# Designing a nanobody against YgiN

The target is quinol monooxygenase YgiN from Pseudomonadota: MKITRHRYTVKPAFVEQNRQNLAEFIAALAATSTPGLSYRVFLEEDGQTFLHLVTSEDDPSAVITGLPSFKKFQSELLASAPVLRPDQVSMSLIATSGESFR

The starting nanobody, numbered sequentially along its chain: QVQLQESGGGLVQPGGSLRLSCAASGFTISDYGMSWVRQAPGEGREWVSYIDAGDGDTYYADSVKGRFTIARDNVKNTLYLLMDSLKSDDTAVYYCARASLKGNPILGWQKLDVWGQGTQVTVSS

Backbone model:
Amino acid sequence: MKITRHRYTVKPAFVEQNRQNLAEFIAALAATSTPGLSYRVFLEEDGQTFLHLVTSEDDPSAVITGLPSFKKFQSELLASAPVLRPDQVSMSLIATSGESFR
Amino acid sequence: QVQLQESGGGLVQPGGSLRLSCAASGFTISDYGMSWVRQAPGEGREWVSYIDAGDGDTYYADSVKGRFTIARDNVKNTLYLLMDSLKSDDTAVYYCARASLKGNPILGWQKLDVWGQGTQVTVSS
Repeated sequence: MKITRHRYTVKPAFVEQNRQNLAEFIAALAATSTPGLSYRVFLEEDGQTFLHLVTSEDDPSAVITGLPSFKKFQSELLASAPVLRPDQVSMSLIATSGESFR
Repeated sequence: QVQLQESGGGLVQPGGSLRLSCAASGFTISDYGMSWVRQAPGEGREWVSYIDAGDGDTYYADSVKGRFTIARDNVKNTLYLLMDSLKSDDTAVYYCARASLKGNPILGWQKLDVWGQGTQVTVSS
């Protein structure tokens, strides 16, 4: 199982556009019905910092990067010159109290 | 030793063209996402263009779309920025930079961990 975390902070003027782009991308990703892939997006309390938590059985990069809505999301995010650029971190699950987050 | 070295900057008239080069050593350029970033006098750094690892999908800032082309030559291990229709607003130091992770992470750009020294581009009438 692969787990990655992606965290970035956008400028205030880009927040709503980023939310719309993510909604479009996540809907398209859901429509692929990719087994063993979980893609969750969170907005931190500052209203500008996004965190993506991606869990997959296999490397999901080809499925995700092949979506036109993902390419649009990525292109517009890069062009927006975010305050904190995306940082991808690989993680391991070391403990859980249940499966409510599966 | 991992290094990037830019070249090809200079003085050019508005409407002119330049090709910037970025020679990579100590790593295989096609294994990583690569960026061009520029910094105008008194300003923060501005992302310009990105090419991902492998097959090389390309991305551009809106300010340069249709005028700039990012490319790489895997035999020469060199990244290029082909700049056409240059404007005075393009005046900056241009840096090439390497993404910190091999391959194509889900977000195609990430923390940049290797930077060149930069090359000056000046567009003046």

All structures here are predicted, and every binding outcome is computed from them rather than measured.

## The CDR3 loop and Y59 in CDR2

Trial 1 makes N104D, L107I and G108K in the binder's CDR3, and the predicted call is weakened binding relative to the start. Neither design docks convincingly, so there are no contacts to compare. The mutations add two charges, change a side chain's branching and remove a flexible glycine, any of which could matter.

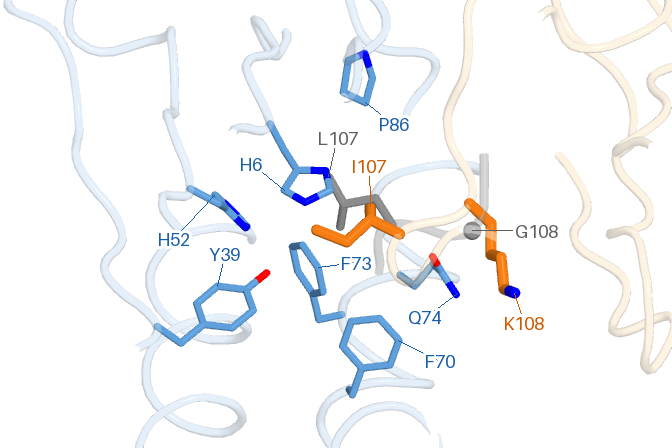
L107I and G108K are shown near target H6, F70 and F73, with old side chains gray, new ones orange and target residues blue. Here and below, any dashes link polar atoms that lie close in one sampled model; only those that persist from model to model count as bonds in the text.

With P105I and K111N in trial 2, the binder is predicted to bind about as before. CDR3 gives up a rigid proline and a positive charge, but still finds no reliable placement on the target. Neither mutation is carried forward.

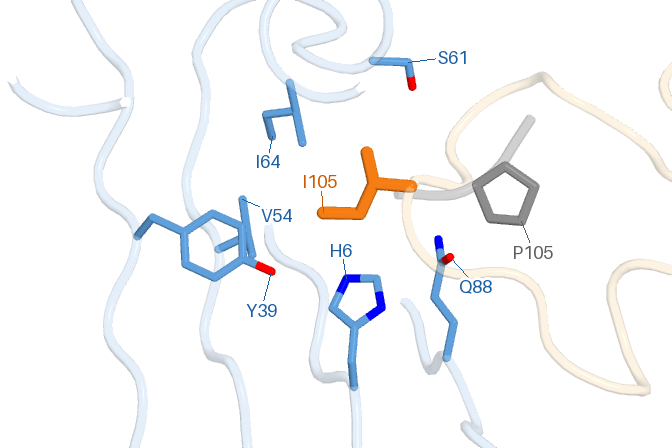
P105I is shown with target H6, Y39, V54 and I64.

Against the starting design, trial 3's L107N and Q110V likely lose on predicted binding. One CDR3 position turns polar while another turns hydrophobic. With the docking still uncertain, no contact accounts for the loss.

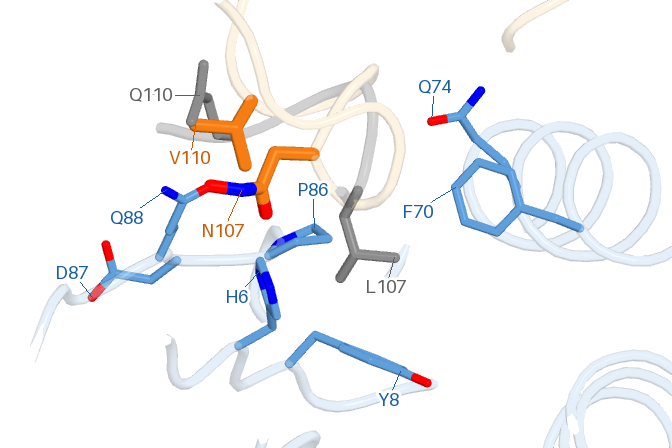
L107N and Q110V are shown with target H6, F70, P86 and Q88.

Trial 4 pairs Y59T in CDR2 with W109Y in CDR3, and the change seems to hurt modelled binding. Both mutations reduce aromatic surface, which may leave less to bury against the target, though there is no dependable complex in which to check that.

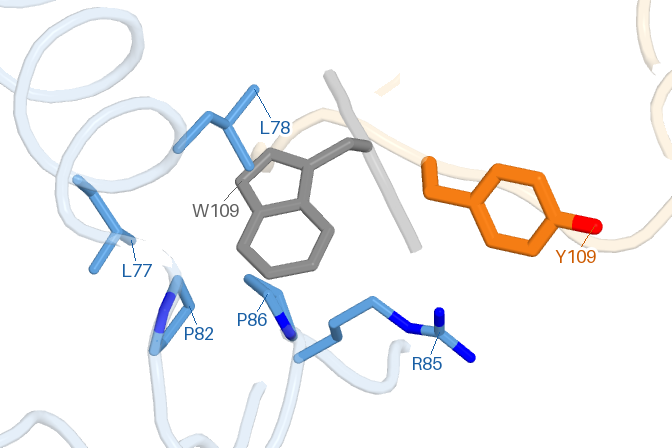
W109Y is shown with target L77, L78 and P82.

For trial 5, Y59A in CDR2 plus L112I in CDR3, the computed result is a loss of binding. Again the docking is unresolved. Both trials that remove the binder's Y59 fare worse, hinting that the ring is useful, but each carries a second mutation. The start remains the best design so far.

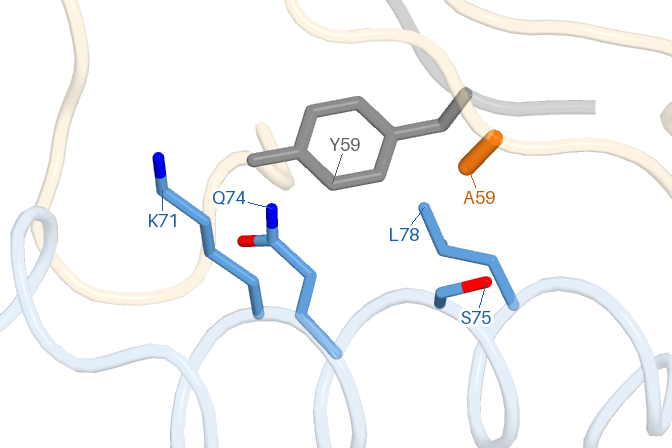
Y59A is shown with target K71, Q74, S75 and L78.

Trial 6 combines N104Q, Q110A and K111N in CDR3, and the prediction is improved binding. A credible complex now emerges. The binder's Q104 makes a backbone hydrogen bond to target S61 and a hydrogen bond to target T65, while its A110 rests on target P86 and its N111 on target Q88.

A small nonpolar alanine plausibly suits the proline ring, and a neutral amide suits the glutamine. No single mutation can take the credit, and K111N brings no gain alongside P105I in trial 2. All three are carried forward.

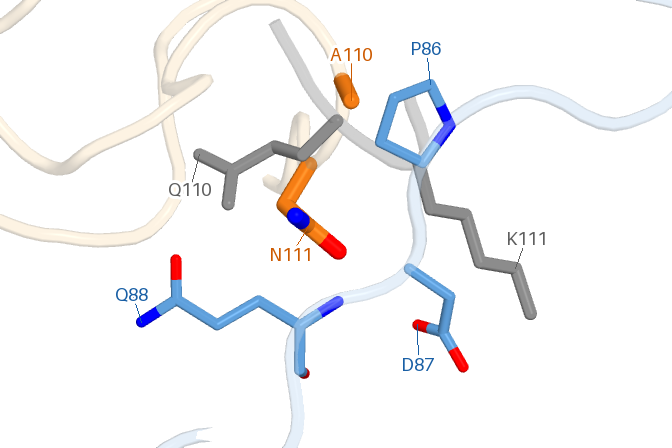
Q110A and K111N are shown with target P86, D87 and Q88.

## Binder position 101 and the surrounding loops

With L101V and L107I in trial 7, the binder is expected to bind less avidly than the best design so far. Beforehand, its L101 only grazes target Q88, whereas its L107 lies against target H6, F73 and P86 and makes a backbone hydrogen bond to target Q74. Afterwards the placement becomes unreliable. L107 has more to lose, so isoleucine's branching near the backbone may fit poorly there, but the valine could also contribute.

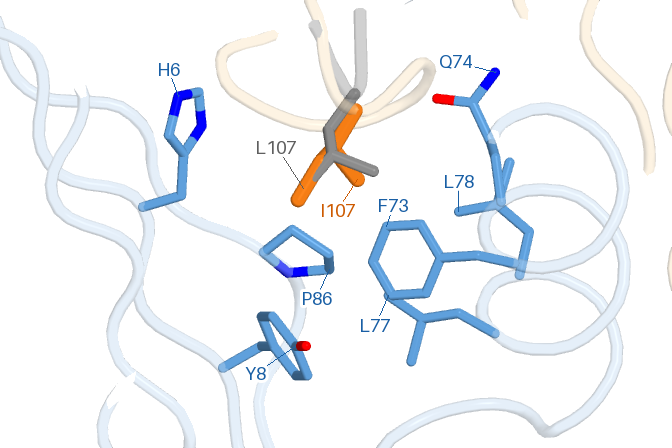
L107I is shown with target H6, F73, Q74 and P86.

Against the best design so far, trial 8's L101E and Q104N likely win on predicted binding. The binder's E101 brushes target Q88 just as the leucine does. Position 104 returns to asparagine, giving up its hydrogen bonds and simply resting against target T65.

These contacts do not explain the gain, although they suggest that the Q104 hydrogen bonds are dispensable. Glutamate may be more comfortable than leucine at a lightly contacted edge. Both mutations are kept.

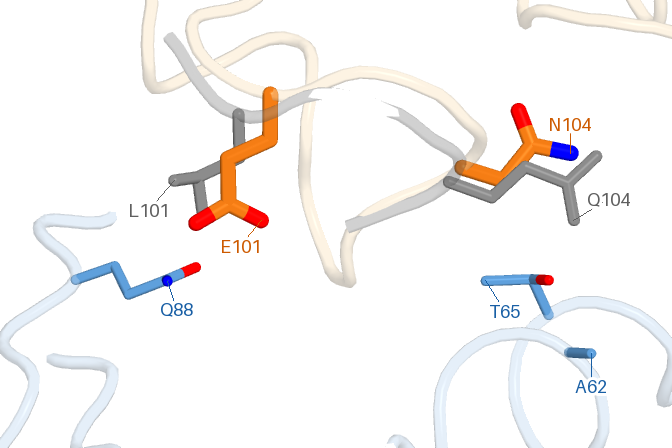
Q104N and L101E are shown with target A62, T65 and Q88.

Trial 9 makes D52E in CDR2 and K102R in CDR3, and the change seems to help computed binding. Each mutation preserves charge and lengthens the side chain, and neither position holds a steady contact with the target before or after. Any benefit is presumably indirect, perhaps through loop shape. Both are carried forward, and in this design the binder's E101 forms a salt bridge with target K2.

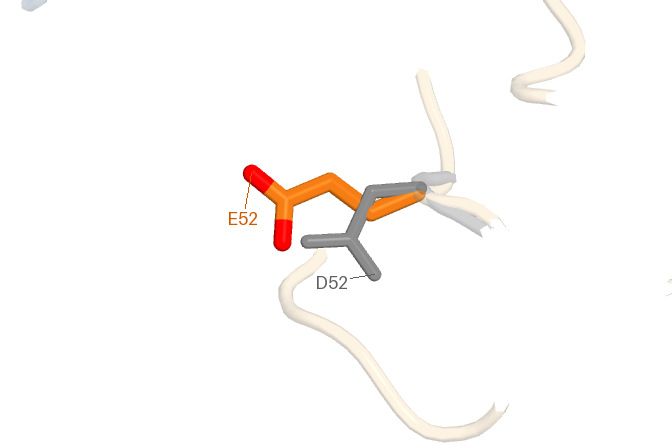
D52E is shown with the old binder laid onto the new pose and no target residue close enough to draw.

For trial 10, E101S with A110P, the predicted result is a large loss relative to the best design so far. Serine cannot replace the charge that E101 offers target K2. The binder's A110 by now only skims target L84 and Q88, but proline restricts the backbone and could distort CDR3. Either effect might explain why the variant no longer docks convincingly.

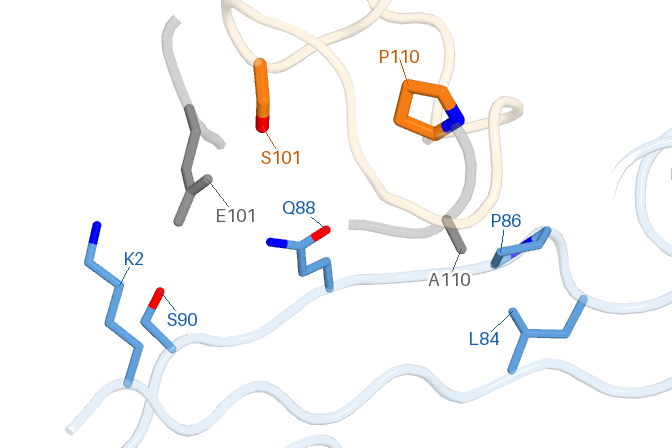
A110P and E101S are shown with target K2, L84, P86 and Q88.

## The hydrophobic middle of CDR3

Trial 11 introduces N104L and I106S, and the computed call is greatly weakened binding. In the best design so far, the binder's N104 hardly reaches target S61, while its I106 nestles against target S61 and I64. The variant has no trustworthy placement. Putting a small hydroxyl where a nonpolar side chain meets target I64 is a plausible cause, though N104L is not tested separately.

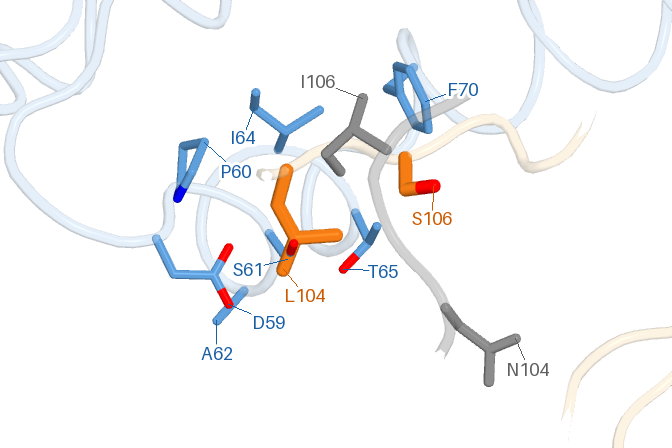
N104L and I106S are laid onto the earlier design's pose, with target S61, I64 and T65.

With I106L and L107F in trial 12, the binder is predicted to bind much as before. Position 106 moves from target S61 and I64 to target H6, I64 and F70. Position 107 moves from target H6, H52 and F70 to target H6, F73, L77 and P86. Both side chains stay hydrophobic, which seems to suit this aromatic and aliphatic surface.

The whole binder also shifts. Its framework residues V37 and R45 let go of target L84, and its E46 loses a salt bridge with target K11. In exchange, its W47 meets target R85, and its E52 and D57 form salt bridges with target K71. The gains and losses may roughly cancel, and the mutations are not kept.

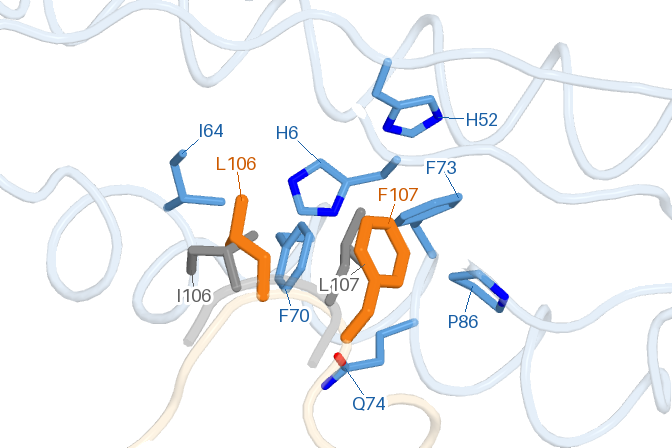
L107F and I106L are shown with target H6, I64, F70, F73 and P86.

Against the best design so far, trial 13's Y59L, W109V and N111L likely lose heavily on predicted binding. The binder's W109 normally spans target L77, L78, P82 and L84 and hydrogen-bonds to target Q74. Valine has neither that reach nor a side-chain donor. The binder also loses the Y59 ring that leans on target L78 and the N111 amide beside target Q88. No credible complex remains, and while the tryptophan is the obvious suspect, all three could share the blame.

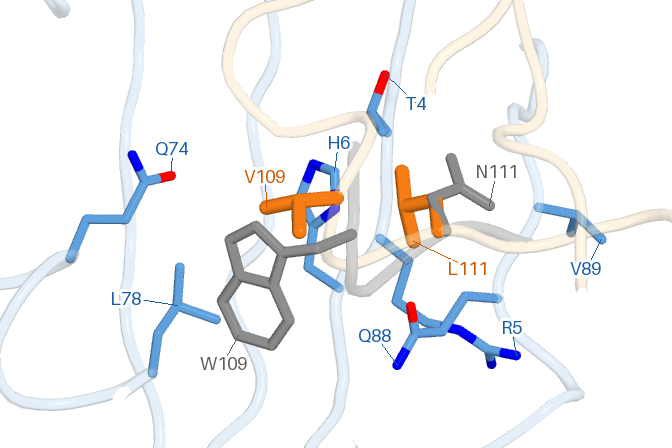
W109V and N111L are laid onto the earlier design's pose, with target H6, Q74, L78 and Q88.

Trial 14 makes E101W and L107R, and the change seems to hurt modelled binding badly. Tryptophan removes the charge that pairs with target K2. Arginine brings a long, charged side chain to where leucine fits against target H6, H52 and F70, and burying it there is probably costly. The docking becomes too uncertain to show new contacts.

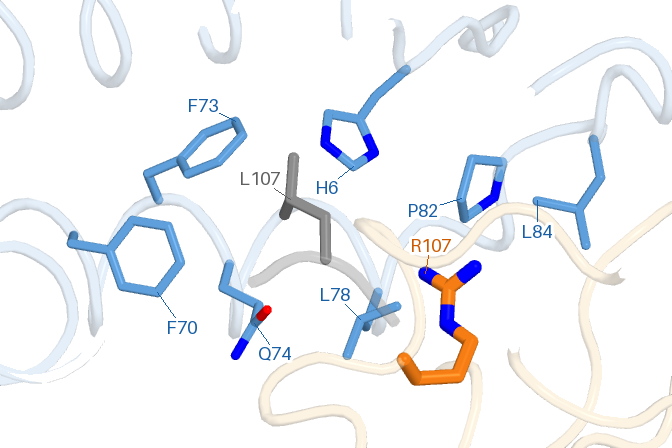
L107R is laid onto the earlier design's pose, with target H6, F70, F73 and Q74.

For trial 15, I106S with W109F, the computed result is a large loss of binding. This variant still docks, so the differences can be traced. The binder's S106 touches target I64 but no longer target S61. Its F109 sits against target Q74, L77 and L78, but lacks the hydrogen bond and no longer covers target P82 and L84. An aromatic ring alone may not replace tryptophan, although I106S also appears in trial 11's large loss and could account for much of this one.

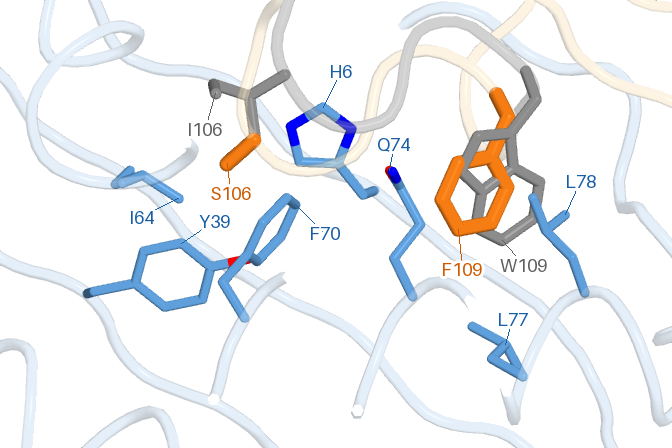
W109F and I106S are shown with target I64, Q74, L77 and L78.

## The flanks of CDR3 near target Q88

Trial 16 restores two starting residues with E101L and N111K, and the prediction is much weaker binding than for the best design so far. The salt bridge to target K2 and the asparagine's packing against target Q88 disappear, leaving both new side chains just grazing Q88.

The binder shifts, gaining contacts from its D57, Y59 and L107 to target K71, S75 and P86, respectively. Its V37 and R45 leave target L84, and its E46 leaves target K11. Trial 12 loses those same framework contacts yet ties, so the local changes, which make CDR3 more positive near target K2, may matter more.

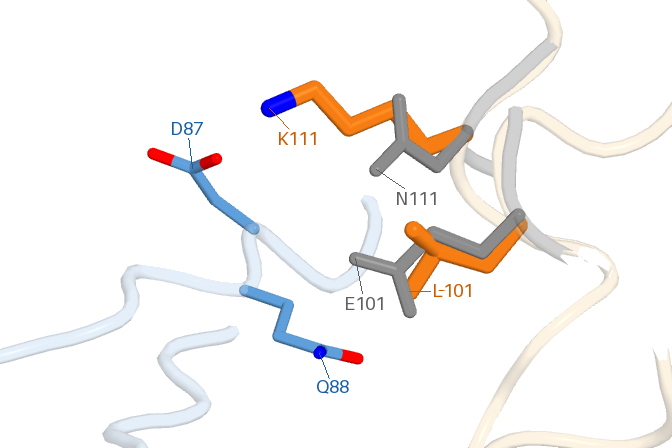
N111K and E101L are shown with target D87 and Q88, the old binder laid onto the new pose.

With E101W and A110G in trial 17, the binder is expected to bind far less avidly. Its W101 lies along target Q88, V89 and S90 and hydrogen-bonds to the Q88 backbone. Its G110 replaces alanine's light contacts with a backbone hydrogen bond to target P86. As the pose shifts, binder W47, D57 and Y59 gain contacts with target R85, K71 and Q74, respectively.

These additions apparently fail to repay the lost salt bridge to target K2 and the lost V37, R45 and E46 framework contacts. Glycine may also loosen the loop. New contacts alone are a poor guide to predicted binding.

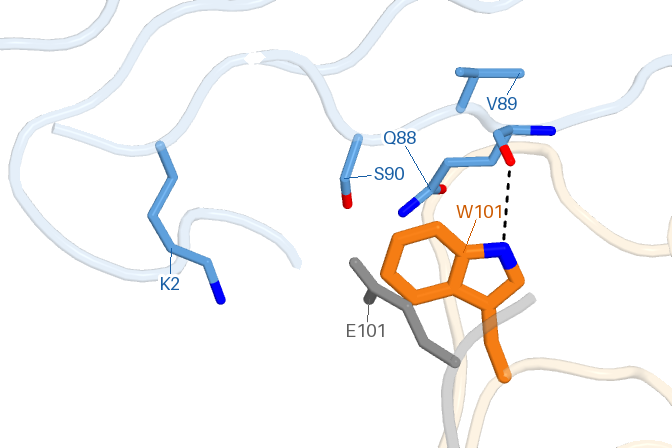
E101W is shown with target K2, Q88, V89 and S90.

## The whole interface

The overall best is the design from trial 9, which carries D52E, L101E, K102R, Q110A and K111N. Its predicted binding is far better than the start's, with moderate confidence in the modelled interface.

Its sequence is: QVQLQESGGGLVQPGGSLRLSCAASGFTISDYGMSWVRQAPGEGREWVSYIEAGDGDTYYADSVKGRFTIARDNVKNTLYLLMDSLKSDDTAVYYCARASERGNPILGWANLDVWGQGTQVTVSS

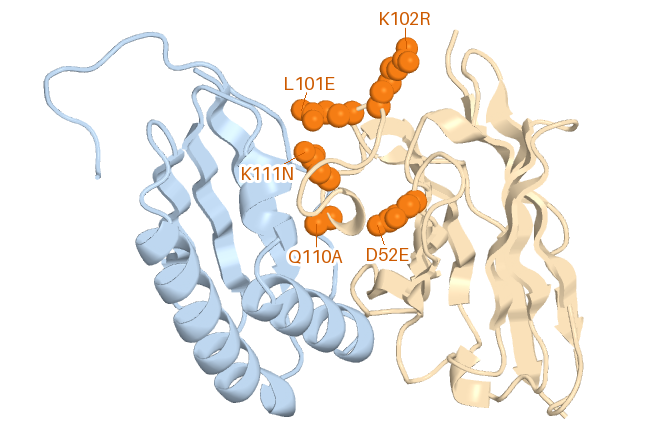
The final complex is shown with the target pale blue, the binder pale orange and side chains that differ from the start as orange spheres.

The predictions favor a CDR3 with a hydrophobic middle and polar flanks, though every trial changes several residues, so individual preferences are inferred. Binder positions 106 and 107 want sizeable nonpolar side chains against target I64, H6 and F70, with I106 and L107 doing about as well as L106 and F107. Position 109 favors tryptophan, which both covers the patch around target L78 and hydrogen-bonds to target Q74. On the flanks, the favored residues are glutamate at 101 for target K2, alanine at 110, and asparagine at 111 for target Q88.

The favored pose also uses much of the binder outside CDR3. Its V37, W47, Y59, A61 and W115 supply nonpolar surface for target L78, A81, P82, L84 and P86. Its R45, W47 and D62 pair backbone to backbone with target L84, P82 and A79, and its acidic E46 meets target K11. Binder E52 and R102 are worth keeping together despite having no steady contact.

The predictions argue against polar or charged residues at binder positions 106 and 107, smaller side chains at 59 and 109, proline or glycine at 110, and giving up the negative charge at 101.